# Substitutions in an antibody Fv against a Rheinheimera DUF306 domain-containing protein

Target, the DUF306 domain-containing protein: MITSIRRATLLGATFSFAACQPPGLLSGQYIEVNPAGDDKALSLNFEQGSLSGFTGCNRAMGSFNIDKGELVVSQLAGTMMACSEQAMAREQAFTQFLQNKPLLSIEDKVLVLRKDDTEYRFVAQH

Starting Fv, with heavy (HC) and light (LC) chains each numbered sequentially: VH: QVQLQESGPGLVKPSQTLSLTCSFSGFSLSSRYTWVGWIRQPSGKGLEWLAHINGNDVIFYNPSLKSRLTISKDTSKNQVSLKITSVTAADTAVYFCAHLDMKLFTYKYWGQGTLVTVSS VL: DIQMTQSTSSLSASVGDRVTITCRASQSVNDFLNWYQQKPGKAVKLLIYYASKLQSGVPSRFSGSGSGTDYTLTISSLQQEDFATYFCQQVHDFIVTFGQGTKLEIK

Modelled complex:
């Protein structure tokens, strides 16, 4: 039985950047909605053009910009810990996804990132 | 080998600005993976992280002290500086600088520390 | 900001004892938790990183364990040279917090 269900879904909303985005800059801490099984929640923090977070096994940082509704992320730097094969695969998938300029939308404090058939959802933290 | 050494004024009067310099050798502060940070320890108390900066000028500050802190580097001199404004007796401490290894996120190499006393 | 609590500020033990020192985080730190040793007149020394990894050159009597919010440092057979203060340290979003420290006194 495959128990590793990523919160990236194929049925993501197509809400535009303009409909639900708060004014101004993307800012604050966001944690993954309902990570599967025993997966540790992914997280992203945005502050004044800097991105940081937890990518499944490691902590990472880089810079970001929003260009025509896409999240554009620099090459990430971070810790280099080894985790389970499942966690490392999940981390590789998420970091590769971030590097592929996913579409960004915010709806009711839910950050949604989409690329092709892959979607990640995050809720704002205080 | 990696070495860090702090220098500071020893004594500072309340309300003044405290300026500290970390001089280091054995590495270059020239990449996103290499960081220098400041940690302080009041007498008989624990360690308090203040700030760190990397070779690409990415900076993080202790949020509770951020409004009073400025960290900067001089890559040509292998130095990192910290300023703390509006000091009080609560800022009396031994101040350490340390090399942060980003890969492990560890402060592996520390200076010996420099005592700064805030007194009138 | 994540708070790190070492509930015991001072601990007395004899040479040969098994000693545990605890550290609690106000929220999960996902194993990004380090342990340091501080002795008077010596540089601060890294002992354990990533919750349980032993730093090179550190005696094997030191070990780390825990997950989530609760972590421990264990000294399996206390030696005279282990008299020191021990700090845990976490990182979250590149913001660092240390515990208050636990002073280990050998008696």
């Amino acid at each position: 039985m495959i128990t590793s269900i990523r919160r990236a879904t194929l049925l993501g909303a197509t809400f535009s950047f303009a409909a639900c985005q708060p004014p101004g800059l993307l800012s604050g801490q966001y944690i993954e909605v309902n990570p599967a099984g025993d997966d540790k929640a992914l997280s992203l923090n945005f502050e004044q053009g800097s991105l940081s977070g937890f990518t499944g096994c490691n902590r990472a940082m880089g810079s970001f910009n929003i260009d025509k509704g896409e999240l554009v992320v620099s090459q990430l730097a971070g810790t280099m810990m080894a985790c389970s094969e499942q966690a490392m695969a999940r981390e590789q998938a998420f970091t590769q996804f971030l590097q592929n300029k996913p579409l960004l939308s915010i709806e009711d404090k839910v950050l949604v990132l989409r690329k092709d058939d892959t979607e990640y959802r995050f809720v704002a933290q205080h | 080998q990696v070495q860090l050494q702090e220098s500071g004024p020893g004594l500072v009067k309340p309300s003044q600005t405290l300026s500290l310099t970390c001089s280091f050798s054995g590495f270059s502060l020239s990449s996103r993976y290499t960081w220098v940070g400041w940690i302080r320890q009041p007498s008989g108390k624990g360690l308090e992280w203040l700030a760190h900066i990397n070779g690409n000028d990415v900076i993080f500050y202790n949020p509770s002290l951020k409004s009073r802190l400025t960290i900067s580097k001089d890559t040509s001199k292998n130095q990192v500086s910290l300023k703390i404004t509006s000091v009080t007796a609560a800022d009396t401490a031994v101040y350490f600088c340390a090399h942060l290894d980003m890969k492990l996120f560890t402060y592996k190499y520390w200076g010996q520390g420099t005592l700064v006393t805030v007194s009138s | 900001d994540i708070q790190m609590t070492q509930s015991t500020s001072s601990l007395s033990a004899s040479v040969g004892d098994r000693v545990t020192i605890t550290c609690r985080a106000s929220q999960s730190v996902n194993d990004f938790l380090n342990w340091y040793q501080q002795k008077p007149g010596k540089a601060v020394k890294l002992l354990i990183y990533y919750a349980s990894k032993l730093q090179s050159g550190v005696p094997s009597r030191f070990s780390g364990s825990g997950s989530g919010t609760d972590y421990t440092l264990t000294i399996s057979s206390l030696q005279q040279e282990d008299f020191a203060t021990y700090f845990c340290q976490q990182v979250h979003d590149f913001i660092v917090t240390f515990g208050q420290g636990t002073k280990l006194e050998i008696k």

All structures and outcomes described here were computed, and none was measured in a laboratory.

## HC Phe105→Leu + LC Asp93→Asn

HC Phe105→Leu + LC Asp93→Asn was predicted to strengthen binding greatly. In CDR-H3, Leu105 kept the phenylalanine's contact with target Thr79 and also reached target Arg59. In CDR-L3, Asn93 retained the hydrogen bond to target Gln29 and added one to target Ser52, plausibly because an amide can donate as well as accept. LC His92 shifted from target Arg59 to Gln29, while the LC Val29 backbone bonded to that arginine. Neither substitution could be credited alone, and both were carried forward in the template, the best design so far.

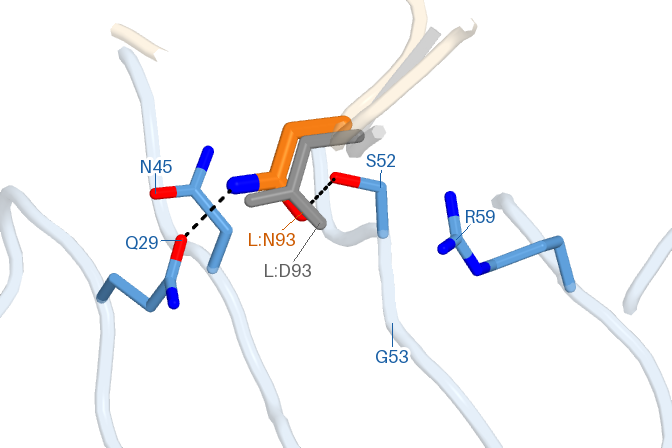
LC Asp93→Asn near target Gln29, Asn45 and Ser52, with the old side chain gray, the new one orange and target residues blue. The close-ups each come from a single predicted structure, whose polar contacts are dashed; some don't hold up in repeat predictions, and the text doesn't count them.

## LC His92→Phe

With LC His92→Phe in the sequence, predicted affinity was much lower. The new CDR-L3 ring lay against target Gln29 and Arg59 but could not reproduce histidine's hydrogen bond to the glutamine. The salt bridge from LC Asp31 to target Lys40 and the backbone bond from LC Val91 to target Arg59 also disappeared, suggesting that the loop, as it stood, accommodated phenylalanine poorly. The template was retained.

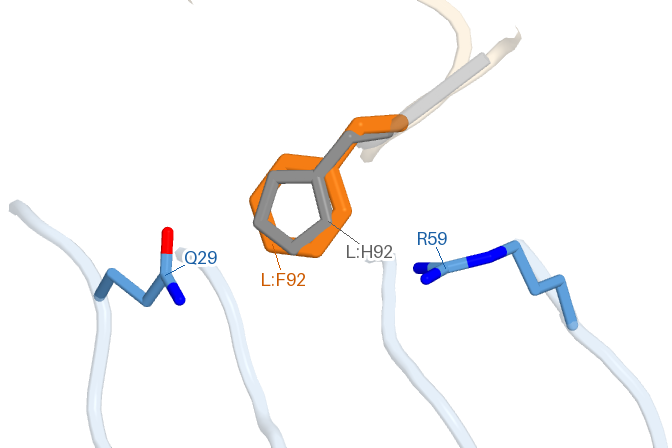
LC His92→Phe beside target Gln29 and Arg59.

## LC Tyr50→Lys

Our calculations indicated that LC Tyr50→Lys strongly disfavored complex formation. The CDR-L2 tyrosine had rested against target Met81, but the variant could not be placed reliably, so no new contacts were available to explain the result. A positive charge may have been unwelcome beside this methionine. The substitution was dropped.

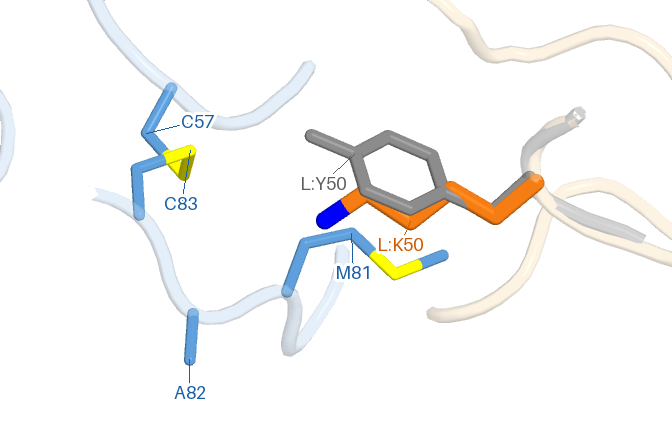
LC Tyr50→Lys, overlaid on the template's pose, near target Cys57, Met81 and Cys83.

## LC His92→Phe + LC Ile95→Pro

LC His92→Phe + LC Ile95→Pro was expected to strengthen binding. This time LC Phe92 gave up target Gln29 to lie against target Phe54, and its backbone bonded to target Arg59. Neither isoleucine nor proline at LC 95 made a lasting target contact, yet the proline was all that separated this design from LC His92→Phe alone. Because proline restricts the backbone, it probably shaped CDR-L3 to suit the aromatic ring. The pair entered the template.

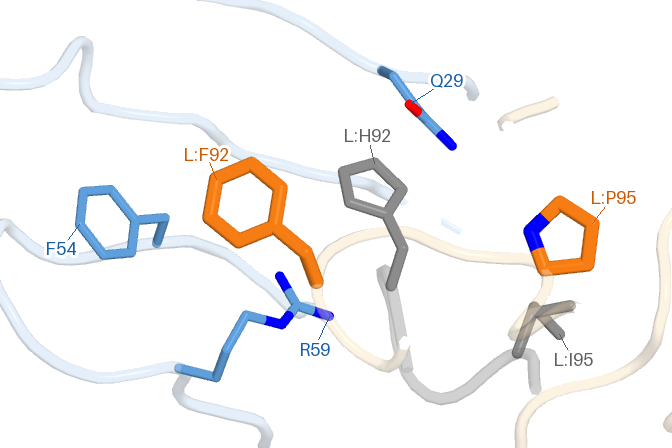
LC His92→Phe + LC Ile95→Pro with target Gln29, Phe54 and Arg59.

## HC Tyr33→Val + HC Leu104→Trp

Once HC Tyr33→Val + HC Leu104→Trp was introduced, computed affinity fell. In CDR-H3, tryptophan settled against target Met81, which leucine had only grazed, but the short CDR-H1 valine lost most of tyrosine's contact with target Ala77. HC Asn56 also let go of target Gln75. The cost could not be assigned to either substitution, and neither was kept.

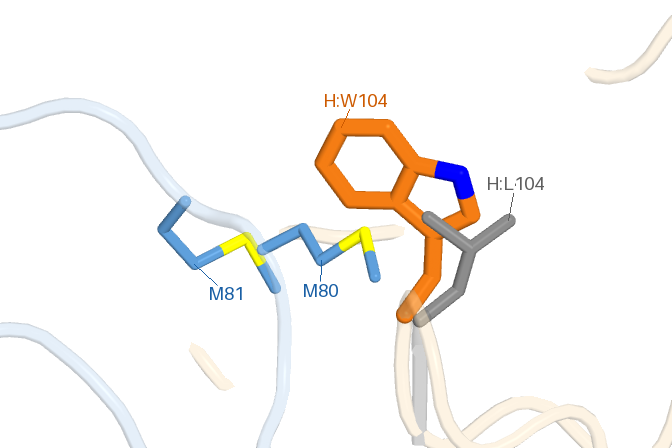
HC Leu104→Trp beside target Met80 and Met81.

## LC Val96→Glu

The calculations indicated that LC Val96→Glu favored complex formation. Valine at this CDR-L3 position had made no persistent contact, whereas the longer, negatively charged glutamate formed a salt bridge with target Arg59. HC Phe60 and LC Phe94 also gained contact with target Glu47, although the HC Tyr61 backbone lost its bond to it. Charge pairing and closer packing nearby probably both contributed, and this design became the template.

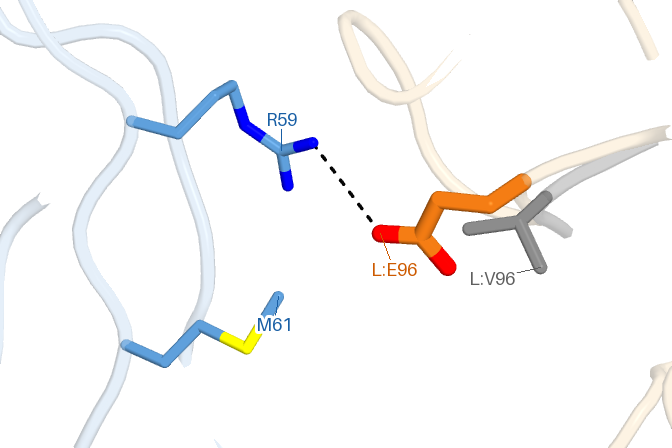
LC Val96→Glu with target Arg59 and Met61.

## HC Arg32→Trp + HC Ile59→Phe

HC Arg32→Trp + HC Ile59→Phe was predicted to weaken binding. In CDR-H1, tryptophan still bonded to target Gln75 but exchanged target Leu76 and Ala77 for Ser74. In CDR-H2, phenylalanine preserved the backbone bond to target Ser50 and reached target Gln48. The added bulk may have displaced neighbors, since HC Phe60, Met102 and Leu105 lost contact with target Glu47, Gly78 and Met61, respectively. The template stood.

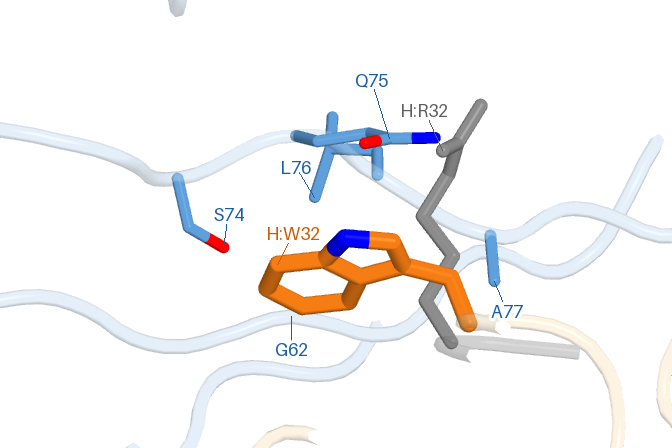
HC Arg32→Trp near target Ser74, Gln75, Leu76 and Ala77.

## HC Arg32→Asn + HC Phe60→Ser

With HC Arg32→Asn + HC Phe60→Ser in place, modelled affinity was lower. Asparagine kept contact with target Ala77 but lacked arginine's hydrogen bonds. The CDR-H2 phenylalanine had covered target Glu47, Ser50, Leu51, Ser52 and Met61, of which serine merely brushed Ser50. Uncovering this strand surface seemed the likelier cause, although it was not tested separately. Both substitutions were discarded.

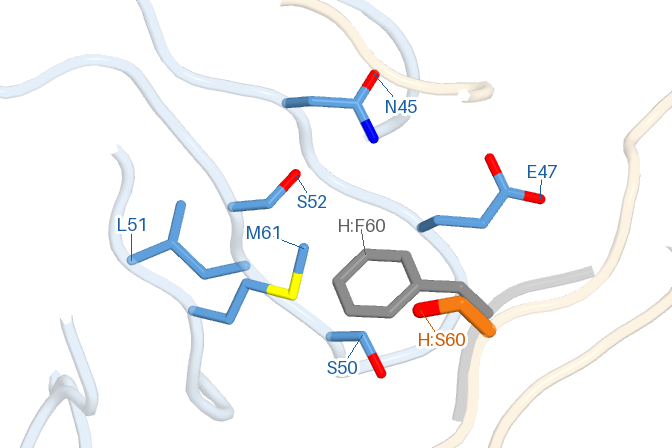
HC Phe60→Ser with target Glu47, Ser50, Leu51, Ser52 and Met61.

## HC Val58→Ser + LC Phe32→Asn

In our calculations, HC Val58→Ser + LC Phe32→Asn strongly disfavored complex formation. The CDR-H2 serine traded packing against target Gly62 for a hydrogen bond to target Ser63. In CDR-L1, phenylalanine had nestled among target Phe54, Asn58, Arg59, Thr79 and Met81, and the small, polar asparagine held none of them. Loss of that ring probably dominated, though the pairing left this unproven. The template was unchanged.

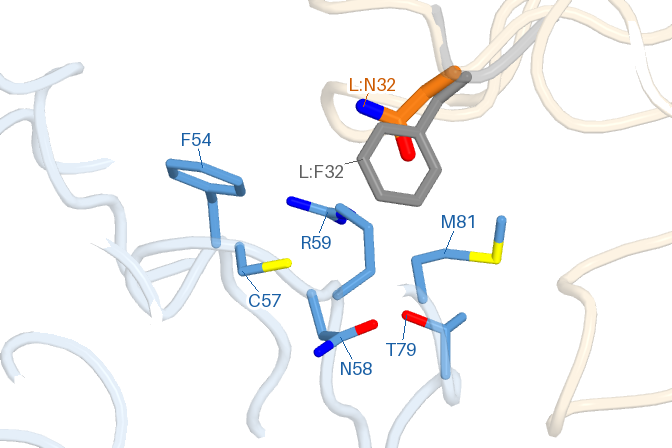
LC Phe32→Asn with target Phe54, Asn58, Arg59, Thr79 and Met81.

## LC Asn30→Ser

LC Asn30→Ser was expected to leave binding about the same. Both small polar residues at this CDR-L1 position lay against target Lys40, suggesting that the contact did not require an amide. The template kept asparagine.

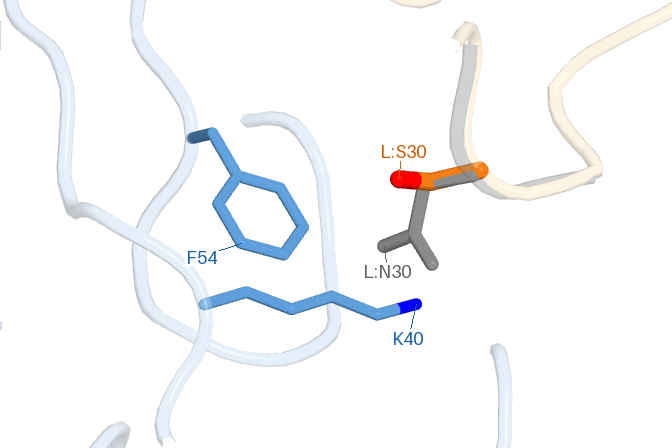
LC Asn30→Ser near target Lys40 and Phe54.

## HC Arg32→Ala

After HC Arg32→Ala, predicted affinity was essentially unchanged. Arginine had hydrogen-bonded to target Gln75 and the backbone of target Leu76, whereas alanine only skimmed target Ala77. Those bonds may have been worth little more than bonds to water. This also made their loss an unlikely explanation for the earlier designs altered at HC 32. Alanine was not adopted.

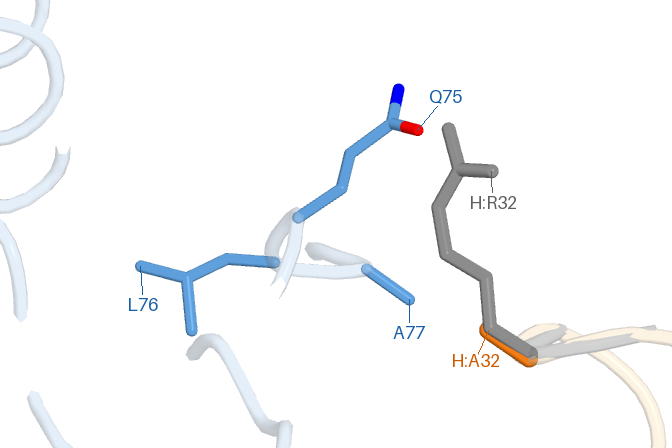
HC Arg32→Ala beside target Gln75, Leu76 and Ala77.

## HC Leu104→Asn + LC Tyr50→Glu

Our calculations indicated that HC Leu104→Asn + LC Tyr50→Glu was roughly neutral toward complex formation. HC 104 remained marginal, just reaching target Thr79, and glutamate preserved tyrosine's contact with target Met81. A ring therefore seemed unnecessary at LC 50, and the contrast with lysine hinted that the sign of the charge mattered. The template was retained.

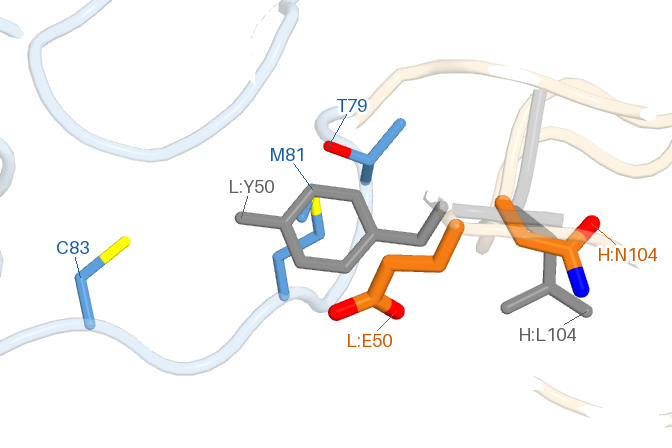
HC Leu104→Asn + LC Tyr50→Glu with target Thr79, Met81 and Cys83.

## HC Tyr33→Asp + HC Met102→Ile

HC Tyr33→Asp + HC Met102→Ile was predicted to make little difference to binding. Aspartate scarcely reached target Ala77, so tyrosine's packing there appeared dispensable. In CDR-H3, isoleucine lost target Ala60 but still covered target Met61, Ala77 and Gly78, consistent with one hydrophobic side chain standing in for another. Neither substitution was carried forward.

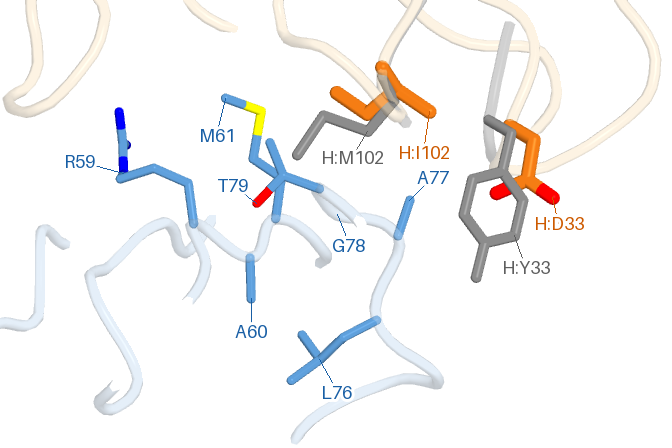
HC Tyr33→Asp + HC Met102→Ile near target Ala60, Met61, Ala77 and Gly78.

## HC Val58→Ala + LC Asn93→Asp

Once HC Val58→Ala + LC Asn93→Asp was in the sequence, computed affinity was lower. Alanine made only glancing contact where valine had pressed against target Gly62. Aspartate kept the hydrogen bond to target Gln29 but restored a negative charge. Elsewhere, HC Leu105 lost target Met61 and LC Phe94 lost target Glu47. Either looser packing or the charge could have been responsible, and the template stood.

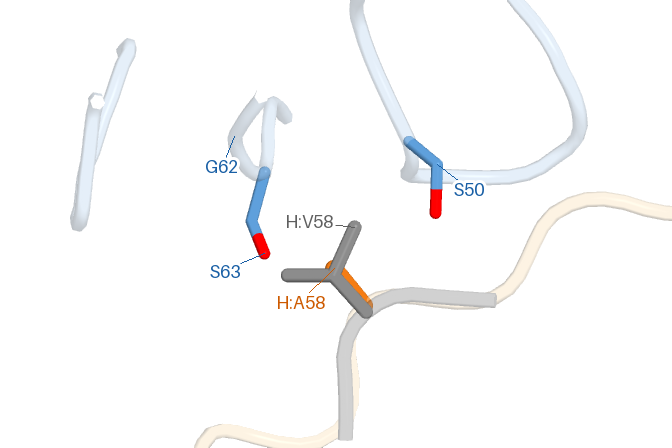
HC Val58→Ala with target Ser50, Gly62 and Ser63.

## LC Phe94→His

By our calculations, LC Phe94→His was approximately neutral toward complex formation. Phenylalanine had lain against target Asn45 and Glu47, whereas histidine bonded to target Ser52 and contacted target Met61. The salt bridges from HC Lys66 to target Glu47 and from LC Glu96 to target Arg59 disappeared, while the HC Tyr61 backbone regained its bond to target Glu47. Gains and losses apparently balanced, and phenylalanine stayed.

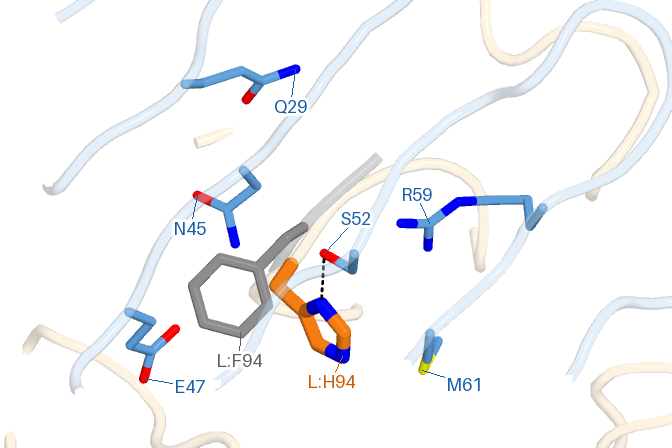
LC Phe94→His near target Asn45, Glu47, Ser52 and Met61.

## LC Asn30→Asp

LC Asn30→Asp was expected to leave binding much as it was. Aspartate kept the contact with target Lys40 and added a salt bridge to it, but the cost of stripping water from the charges may have cancelled their attraction. The substitution was not retained.

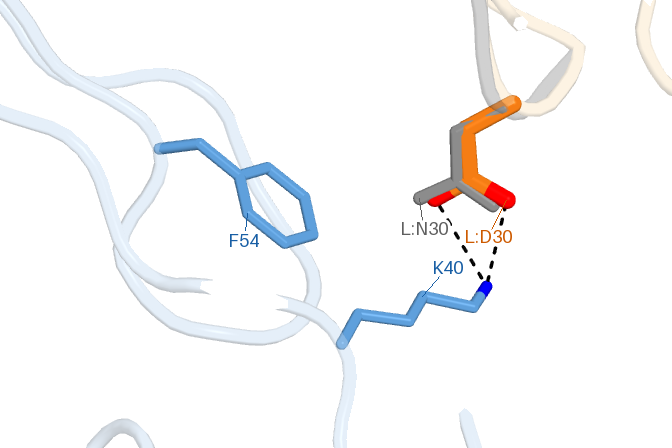
LC Asn30→Asp beside target Lys40 and Phe54.

## The final design and what the predictions favored

The best design overall combined HC Phe105→Leu + LC His92→Phe + LC Asp93→Asn + LC Ile95→Pro + LC Val96→Glu. It was predicted to bind far better than the starting Fv, and its interface was modelled with confidence.

Final sequence: VH: QVQLQESGPGLVKPSQTLSLTCSFSGFSLSSRYTWVGWIRQPSGKGLEWLAHINGNDVIFYNPSLKSRLTISKDTSKNQVSLKITSVTAADTAVYFCAHLDMKLLTYKYWGQGTLVTVSS VL: DIQMTQSTSSLSASVGDRVTITCRASQSVNDFLNWYQQKPGKAVKLLIYYASKLQSGVPSRFSGSGSGTDYTLTISSLQQEDFATYFCQQVFNFPETFGQGTKLEIK

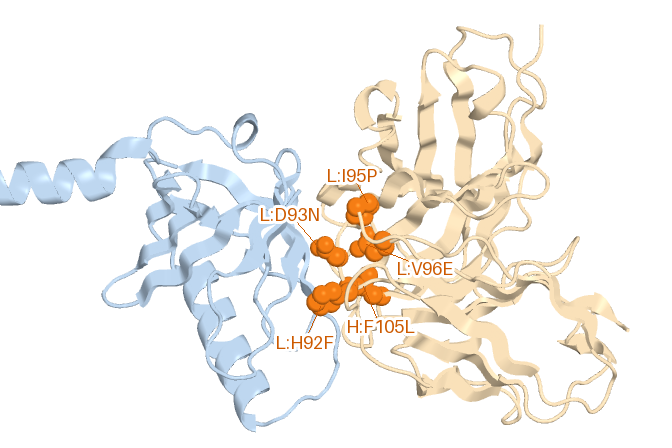
The whole final complex, with the target pale blue, the binder pale orange and side chains that differ from the start as orange spheres.

The predictions favored a binder that surrounded target Arg59 and covered the nearby target residues Phe54, Met61, Thr79 and Met81. Aromatic rings at LC 32 and HC 60 appeared to carry the broadest packing, supported by nonaromatic hydrophobic residues at HC 58, 102 and 105, although this evidence came from paired substitutions. In CDR-L3, the preferred combination was phenylalanine at 92 together with proline at 95, a neutral amide at 93, and glutamate at 96 facing target Arg59.

The predictions argued against LC Phe92 without the proline, lysine at LC 50, and designs with small polar residues at LC 32 or HC 60. They also disfavored large aromatics at both HC 32 and 59, and HC Val33 paired with HC Trp104. Alanine at HC 32, serine or aspartate at LC 30 and histidine at LC 94 were tolerated, but offered no predicted gain.